Client: How does an antibody grip a site where greasy leucines and a proline lie among charged side chains? The target is a polymerase beta nucleotidyltransferase domain-containing protein from Nitrospiraceae.

Its sequence: MGIARMQTNQVVGQNVLSLVEQKVRELARTILASESYVKIFVFGSQATGRSVTRSDIDLGIDVGHPIAPEDLAAIREALDGLPILQRVDVVDFSSVDETFKAVALQKIKNVYERQAA

The starting antibody Fv: VH: QVQLQESGPGLVKPSQTLSLTCSFSGFSLTTEGLGVGWIRQPSGKGLEWLAHIFWDDKKRYNPSLKSRLTISKDTSKNQVSLKITSVTAADTAVYFCAHLLQEYVYFVYWGQGTLVTVSS VL: DIQMTQSTSSLSASVGDRVTITCRASQSIWNVLNWYQQKPGKAVKLLIYYTNELQSGVPSRFSGSGSGTDYTLTISSLQQEDFATYFCQQLWDRPWTFGQGTKLEIK

The two are predicted to dock like this:
């Protein structure tokens, strides 16, 4: 099936994750600017190095309380605009159960962190 | 050989709906990662992205024009259509369609463009 | 919206010259920037994507560079067929905006 990306020029998989991370840092400083505590990380297969071609990217966000629905929607919309094939799944970690957290947090890659002193 | 050609009405009266068709060959919108987009160039101005549609029917619109734009595809005919409602003189432009890749969102191959004039 | 500024609207040069065309973004665009060539009567052509990647079939005399907000397109030895208008485009944030273009003319 080749890509029929016959004239495609590659932005390799490292560039995909790098673009996501850069966009996320921008969103943390804009959409989440008012939050005193922000932790953003990649989890799942991308964090463990066991990812396969075109695996989704799992992104966790924790601001210490549920993220406002309009802010979460804006974050998802901005990430959907990146020039990548992979889907970015955004999870609000203050809104998931403890069983999910325990599994997801076994291996993560930190992307952004802001804490009050 | 990827080729795209725009067709449109040439002249449209203000407040009417502008309908454009992009006919293409050398690729299919059933192929993963491929899409077609629309760009326009008003006289004396630069290029403005309008909308695009991908193989999986995912659609994106320029936010400043979103309420007036509709993009659709007919994969069996290798065509993509764009409608712009409530046109004004500001919509007078050369309209281009272009093949694009979702992975890089590059407008790789473009049509020759079609001029649309909005005038009473 | 991210504004893309090509400060030079027209540039005169001779065959064989080295030409540099600049493009500035109103905020950092993280190298997600393309260059296009437009000639009257011909389809627009992608030259460079992602700042410095040469599109297939584009002559090696074309190159791109830059980072942050400042980007350049360079033609190392200008040829007769290179007289055209050149546009930059950012694809970091929607709407994907273009520069107004730089017309390269025969001196």
């Amino acid at each position: 099936m080749g890509i029929a990306r016959m004239q495609t020029n590659q932005v390799v998989g490292q560039n995909v994750l790098s673009l996501v991370e850069q966009k996320v840092r921008e969103l943390a400083r804009t959409i989440l600017a008012s939050e005193s505590y922000v932790k953003i990380f990649v989890f799942g297969s991308q964090a463990t190095g066991r990812s396969v071609t075109r695996s989704d990217i799992d992104l966790g966000i924790d601001v210490g309380h549920p993220i406002a629905p309009e802010d979460l929607a804006a974050i998802r919309e901005a990430l959907d605009g990146l020039p990548i094939l992979q889907r970015v799944d955004v999870v609000d970690f203050s809104s998931v159960d403890e069983t999910f957290k325990a599994v997801a947090l076994q291996k993560i890659k930190n992307v952004y962190e802001r804490q009050a002193a | 050989q990827v080729q795209l050609q725009e067709s449109g009405p040439g002249l449209v009266k203000p407040s009417q709906t502008l309908s454009l068709t992009c006919s293409f060959s050398g690729f299919s919108l059933t192929t993963e990662g491929l899409g077609v987009g629309w760009i326009r160039q008003p006289s004396g101005k630069g290029l403005e992205w309008l909308a695009h549609i991908f193989w999986d029917d995912k659609k994106r619109y320029n936010p400043s024009l979103k309420s007036r734009l509709t993009i659709s595809k007919d994969t069996s005919k290798n065509q993509v259509s764009l409608k712009i409602t409530s046109v004004t003189a500001a919509d007078t432009a050369v309209y281009f369609c272009a093949h694009l890749l979702q992975e890089y969102v590059y407008f790789v191959y473009w049509g020759q463009g079609t001029l649309v004039t909005v005038s009473s | 919206d991210i504004q893309m500024t090509q400060s030079t609207s027209s540039l005169s040069a001779s065959v064989g010259d080295r030409v540099t065309i600049t493009c500035r973004a109103s905020q950092s665009i993280w190298n997600v920037l393309n260059w296009y060539q437009q000639k009257p009567g011909k389809a627009v052509k992608l030259l460079i994507y992602y700042t410095n990647e040469l599109q297939s079939g584009v002559p090696s005399r074309f190159s791109g560079s830059g980072s942050g907000t400042d980007y350049t397109l360079t033609i190392s030895s200008l040829q007769q067929e290179d007289f055209a208008t050149y546009f930059c485009q950012q694809l970091w944030d929607r709407p994907w905006t273009f520069g107004q273009g730089t017309k390269l003319e025969i001196k």

Consultant: It has to suit both kinds of chemistry, across helices and loops. All structures and binding effects here are computed predictions, not laboratory measurements. Numbering is sequential along each chain, and heavy and light denote the antibody's chains.

Client: Call the best design so far the reference. What does glutamate in place of light Trp92 do?

Consultant: This CDR-L3 tryptophan lies against target Gln22, Lys23 and Leu82 and hydrogen-bonds to Glu26 and, through its backbone, Lys23. Predicted affinity decreases sharply. No reliable pose emerges, but a smaller, charged side chain probably cannot replace the ring's packing.

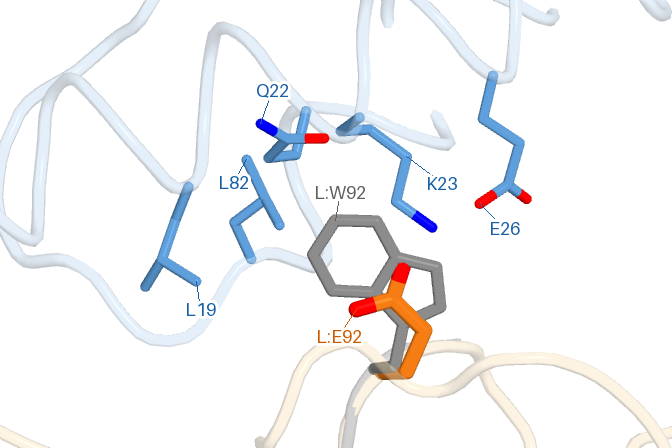
Glutamate (orange) in place of light Trp92 (gray), overlaid on the earlier pose, with target Leu19, Gln22, Lys23, Glu26 and Leu82 in blue. Here and below, any dashes link polar atoms that lie close in one sampled model; the description keeps to bonds found in a majority of the models.

Client: And aspartate in place of heavy Glu32?

Consultant: The glutamate, in CDR-H1, forms a salt bridge with target Arg54. Predicted binding is about the same. The shorter acid loses that bridge, but the pose shifts and new contacts with target Asp80 and Gly81 may compensate.

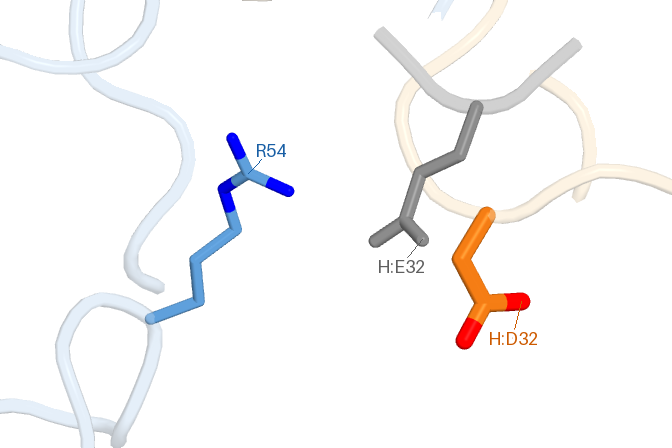
Aspartate in place of heavy Glu32, with target Arg54.

Client: What about aspartate in place of heavy Glu103, in CDR-H3?

Consultant: Glu103 rests against target Leu85. Predicted affinity hardly moves. In a shifted pose, aspartate meets target Val12 while heavy Trp55 takes up Leu85, apparently an even trade.

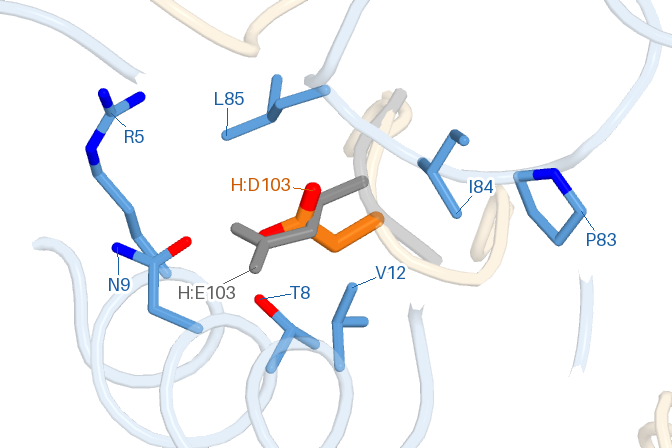
Aspartate in place of heavy Glu103, with target residues including Val12 and Leu85.

Client: Suppose that Leu85 neighbour changes charge, with arginine in place of heavy Glu103?

Consultant: Predicted binding is again similar. The pose moves, and arginine lies along target Ile84 and Leu85 and hydrogen-bonds to the Gln86 backbone, while heavy Gln102 leaves Leu85. Charge seems to matter little here.

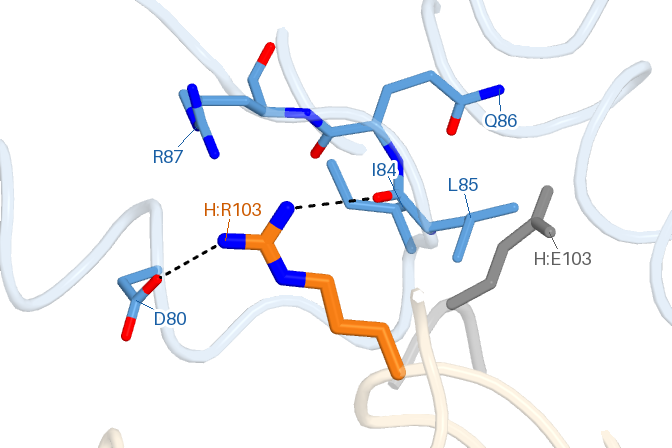
Arginine in place of heavy Glu103, with the old binder overlaid on the new pose beside target Ile84, Leu85 and Gln86.

Client: How does methionine in place of light Val32 fare?

Consultant: This CDR-L1 valine sits against target Pro83. Predicted binding is far weaker, with no trustworthy pose to inspect. The longer side chain may not fit there.

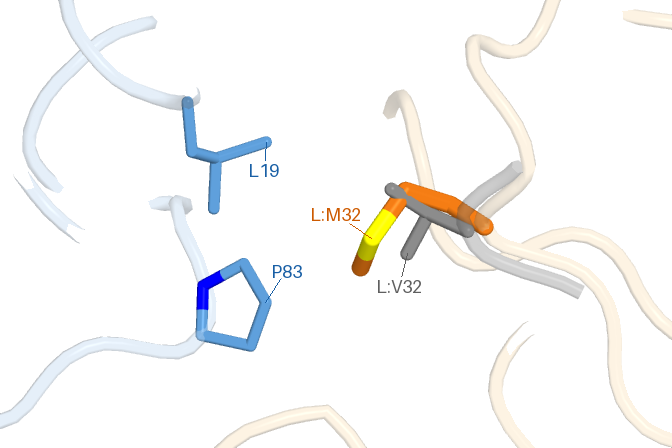
Methionine in place of light Val32, with target Leu19 and Pro83.

Client: And tyrosine in place of heavy Arg60?

Consultant: The arginine, in CDR-H2, pairs with target Asp80. The edit is expected to reduce affinity. The pose is uncertain, so I cannot separate losing the charge from adding a bulky ring.

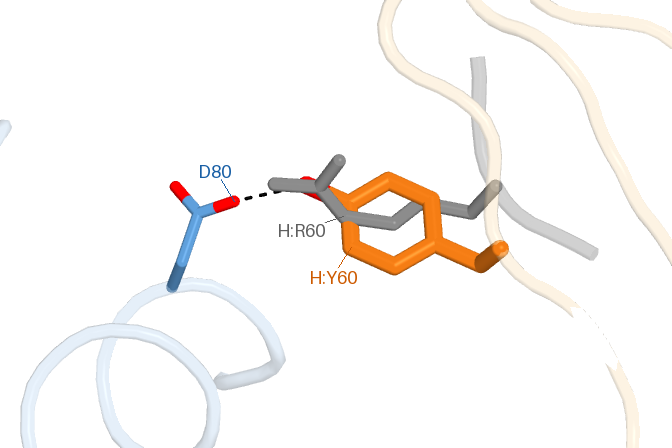
Tyrosine in place of heavy Arg60, with target Asp80.

Client: What happens with lysine in place of heavy Gln102?

Consultant: This CDR-H3 glutamine leans on target Leu85. Predicted affinity increases greatly, and the variant becomes the reference. In a shifted pose, lysine hydrogen-bonds to the backbone of target Asp80, Leu82 and Ile84. Carbonyl oxygens exposed where a helix ends suit a positive amine, which probably explains the gain.

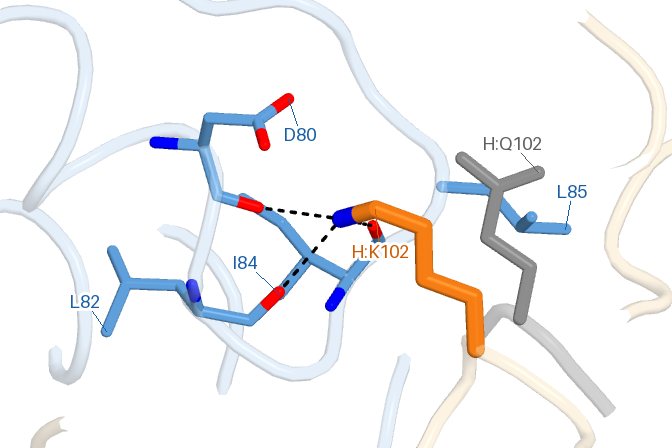
Lysine in place of heavy Gln102, with target Asp80, Leu82, Ile84 and Leu85.

Client: With that lysine kept, what about asparagine in place of light Glu53?

Consultant: The glutamate, in CDR-L2, touches target Val11. Predicted binding is essentially unchanged. Asparagine finds no lasting partner, suggesting that the contact is dispensable.

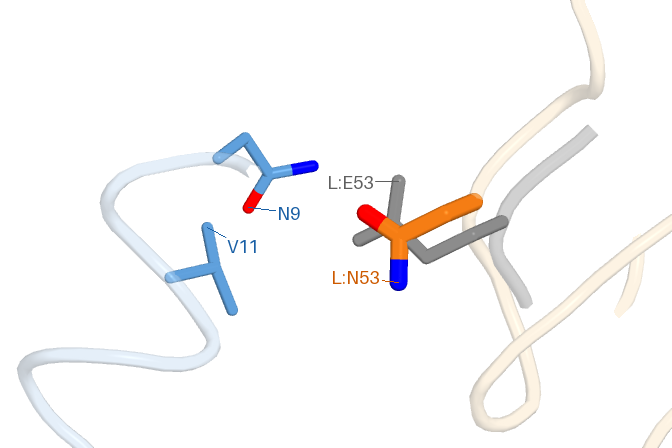
Asparagine in place of light Glu53, with target Asn9 and Val11.

Client: The next round has threonine in place of light Leu91.

Consultant: This CDR-L3 leucine only grazes target Gly81. The edit is expected to enhance affinity and joins the reference. Threonine has no persistent target contact, but the pose shifts. Light Trp92 settles against target Glu26 and loses its backbone bond to Lys23, while contacts with target Val12 and Asn15 also go. The benefit may be indirect; these contacts do not clearly explain it.

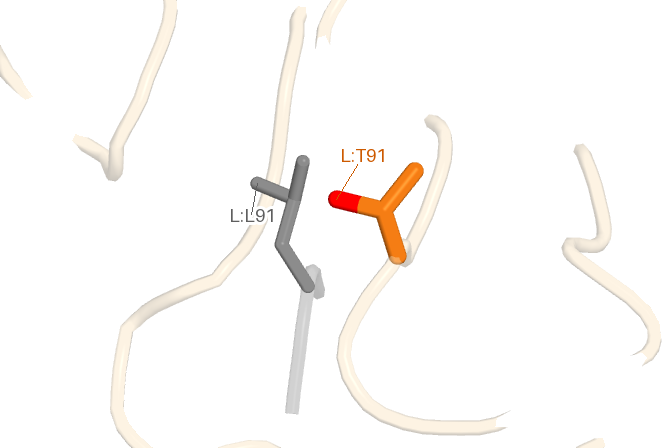
Threonine in place of light Leu91, with no target residue near enough to show.

Client: And methionine in place of heavy Tyr104?

Consultant: In the reference, this CDR-H3 tyrosine touches target Arg5 and shares a backbone hydrogen bond with Pro83. Predicted binding is weaker. Methionine keeps the bond and meets target Thr8 and Val12. As the pose moves, light Gln27 bonds to target Glu26, but light Trp92 loses its packing there. The tyrosine ring may help set the orientation.

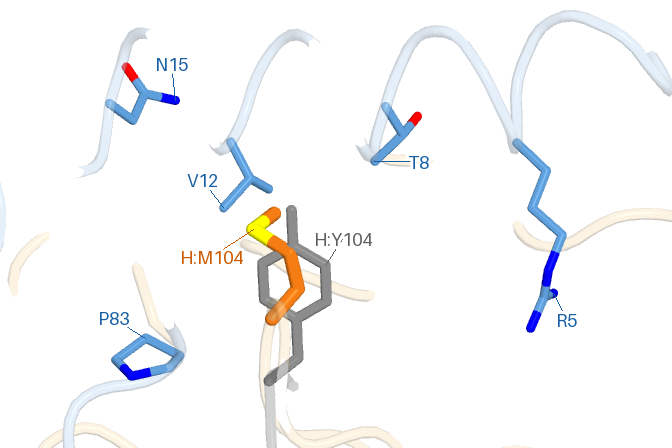
Methionine in place of heavy Tyr104, with target Arg5, Thr8, Val12 and Pro83.

Client: What about its neighbour, with serine in place of heavy Val105?

Consultant: The valine contacts target Pro83. Predicted affinity increases, so serine is carried forward. It still touches Pro83, while heavy Lys102 loses packing against target Leu85 and light Arg94 loses a bond to the target Glu77 backbone. Those losses leave the gain unexplained, though a smaller residue might let the loop sit more comfortably.

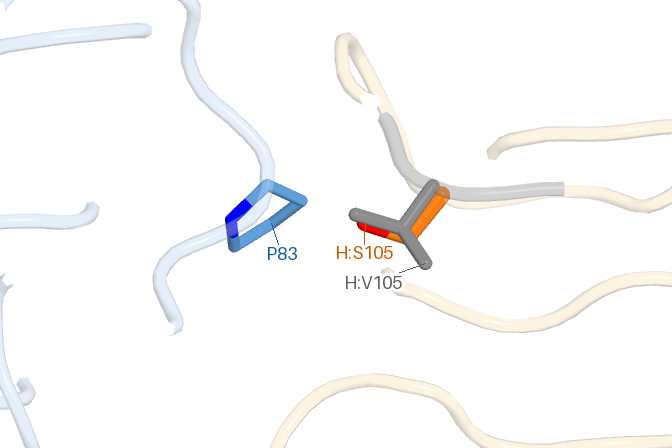
Serine in place of heavy Val105, with target Pro83.

Client: How about valine in place of heavy Gly33?

Consultant: This CDR-H1 glycine just brushes target Leu85. Predicted affinity decreases. Valine presses against Leu85, but heavy Lys102 loses its bonds to the target Asp80 and Leu82 backbone. The added bulk seems to disturb a more valuable interaction.

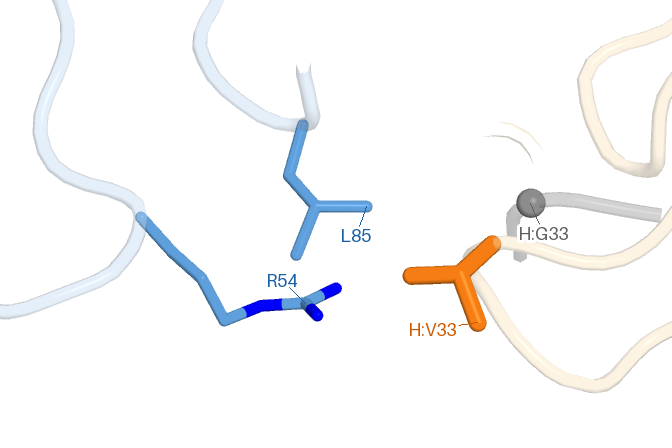
Valine in place of heavy Gly33, with target Arg54 and Leu85.

Client: And phenylalanine in place of light Trp92?

Consultant: The tryptophan now spans target Leu19, Gln22, Lys23, Glu26 and Leu82, with a hydrogen bond to Glu26. Predicted binding is weaker. Phenylalanine gives up Gln22 and Glu26, and although light Val32 reaches target Leu19, heavy Lys102 loses its bond to target Leu82. Taken with the glutamate round, this suggests the site prefers tryptophan's broad ring and NH donor.

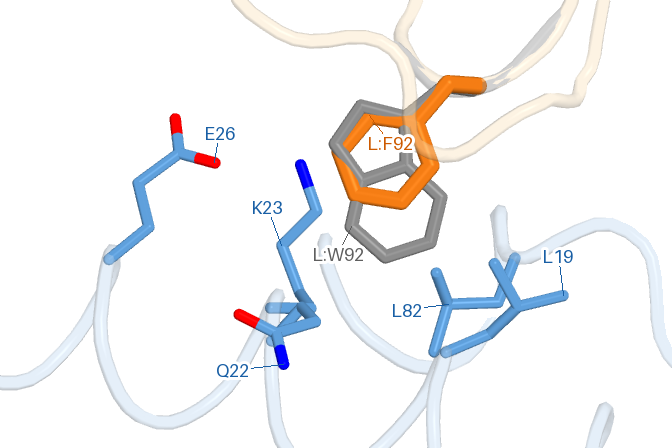
Phenylalanine in place of light Trp92, with target Leu19, Gln22, Lys23, Glu26 and Leu82.

Client: What does asparagine in place of light Glu53 do on this reference?

Consultant: Here the glutamate has no regular target partner. Predicted affinity stays level. Asparagine has none either, which probably accounts for it.

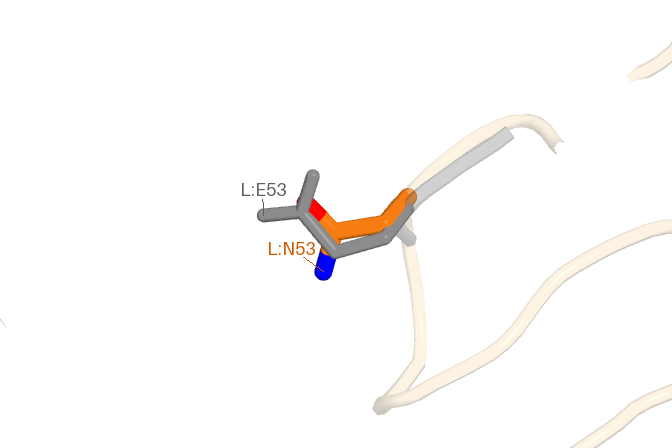
Asparagine in place of light Glu53, with no target residue close enough to appear.

Client: And asparagine in place of light Asp93?

Consultant: This CDR-L3 aspartate pairs with target Lys23 but sits near the like-charged Glu26. Predicted binding is much the same. Asparagine hydrogen-bonds to both, light Trp92 and Arg94 gain hydrogen bonds, and Trp92 loses packing against Glu26. Relief from repulsion may offset the lost salt bridge.

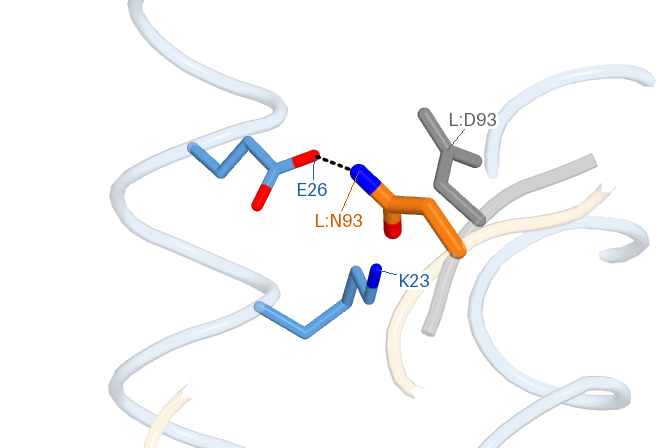
Asparagine in place of light Asp93, with target Lys23 and Glu26.

Client: What about asparagine in place of heavy Arg60?

Consultant: In this reference the arginine only skims target Glu77 and Asp80. Expected affinity is little changed. Asparagine brushes Glu77, and light Arg94 bonds to that residue's backbone. The charge seems unnecessary here, so tyrosine's earlier cost could reflect its shape or the different reference.

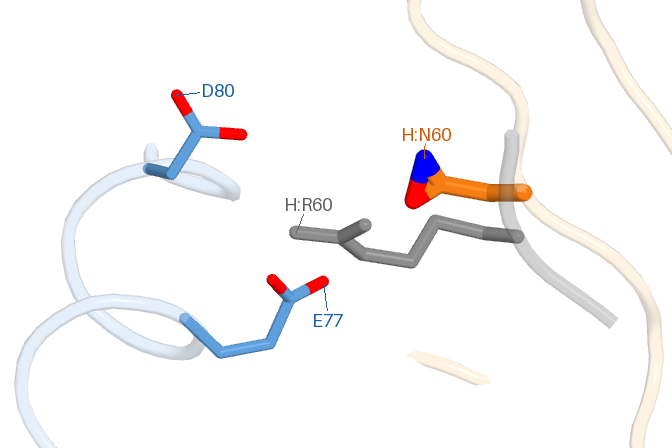
Asparagine in place of heavy Arg60, with target Glu77 and Asp80.

Client: And phenylalanine in place of light Val32?

Consultant: The valine still rests on target Pro83. This edit is expected to reduce affinity. The ring reaches target Leu19 as well as Pro83, but the pose shifts and light Trp92 loses Leu19. As with methionine, extra size probably crowds the patch.

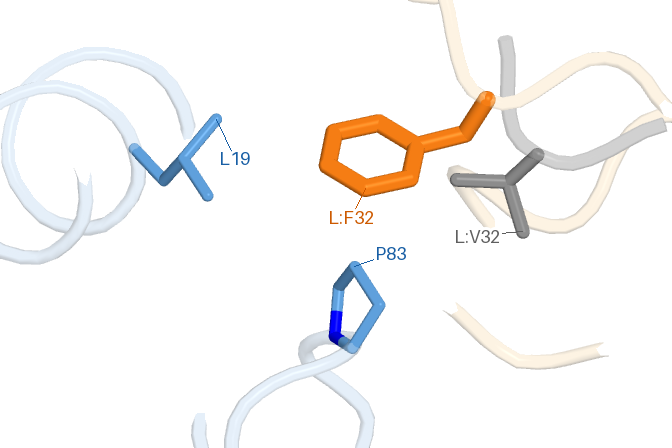
Phenylalanine in place of light Val32, with target Leu19 and Pro83.

Client: Which design ranks highest?

Consultant: The one with lysine in place of heavy Gln102, serine in place of heavy Val105 and threonine in place of light Leu91. Its predicted binding is far stronger than the start's, and its interface is modelled with confidence.

Its sequence: VH: QVQLQESGPGLVKPSQTLSLTCSFSGFSLTTEGLGVGWIRQPSGKGLEWLAHIFWDDKKRYNPSLKSRLTISKDTSKNQVSLKITSVTAADTAVYFCAHLLKEYSYFVYWGQGTLVTVSS VL: DIQMTQSTSSLSASVGDRVTITCRASQSIWNVLNWYQQKPGKAVKLLIYYTNELQSGVPSRFSGSGSGTDYTLTISSLQQEDFATYFCQQTWDRPWTFGQGTKLEIK

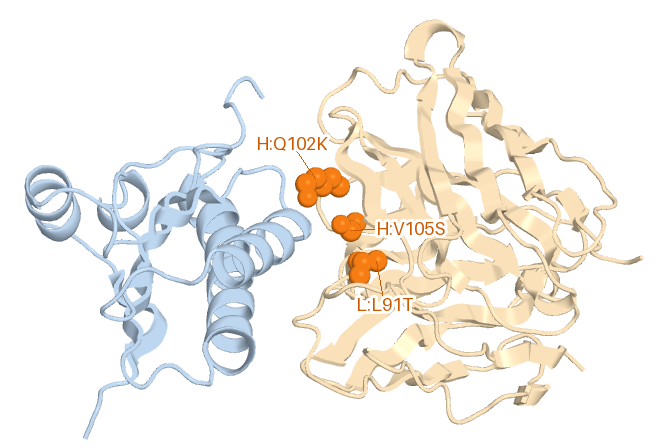
The whole final complex, with the target pale blue, the binder pale orange and side chains that differ from the start as orange spheres.

Client: So what does this target want from a binder?

Consultant: The predictions favor lysine at heavy 102, bonding to the backbone of target Asp80 and Leu82, and tryptophan at light 92, lying across the target helix from Leu19 to Glu26 and reaching Leu82. Around target Pro83 they favor compact side chains, valine at light 32 and serine at heavy 105, alongside tyrosine at heavy 104. Threonine is preferred to leucine at light 91.

The salt bridges from heavy Glu32 and light Asp93 appear replaceable, while that from heavy Lys58 to target Asp80 is untested. Heavy 103 and light 53 tolerate the edits tried. Avoid added bulk at light 32 and heavy 33, be wary of tyrosine at heavy 60, and distrust any new contact that comes at the expense of heavy Lys102 or light Trp92.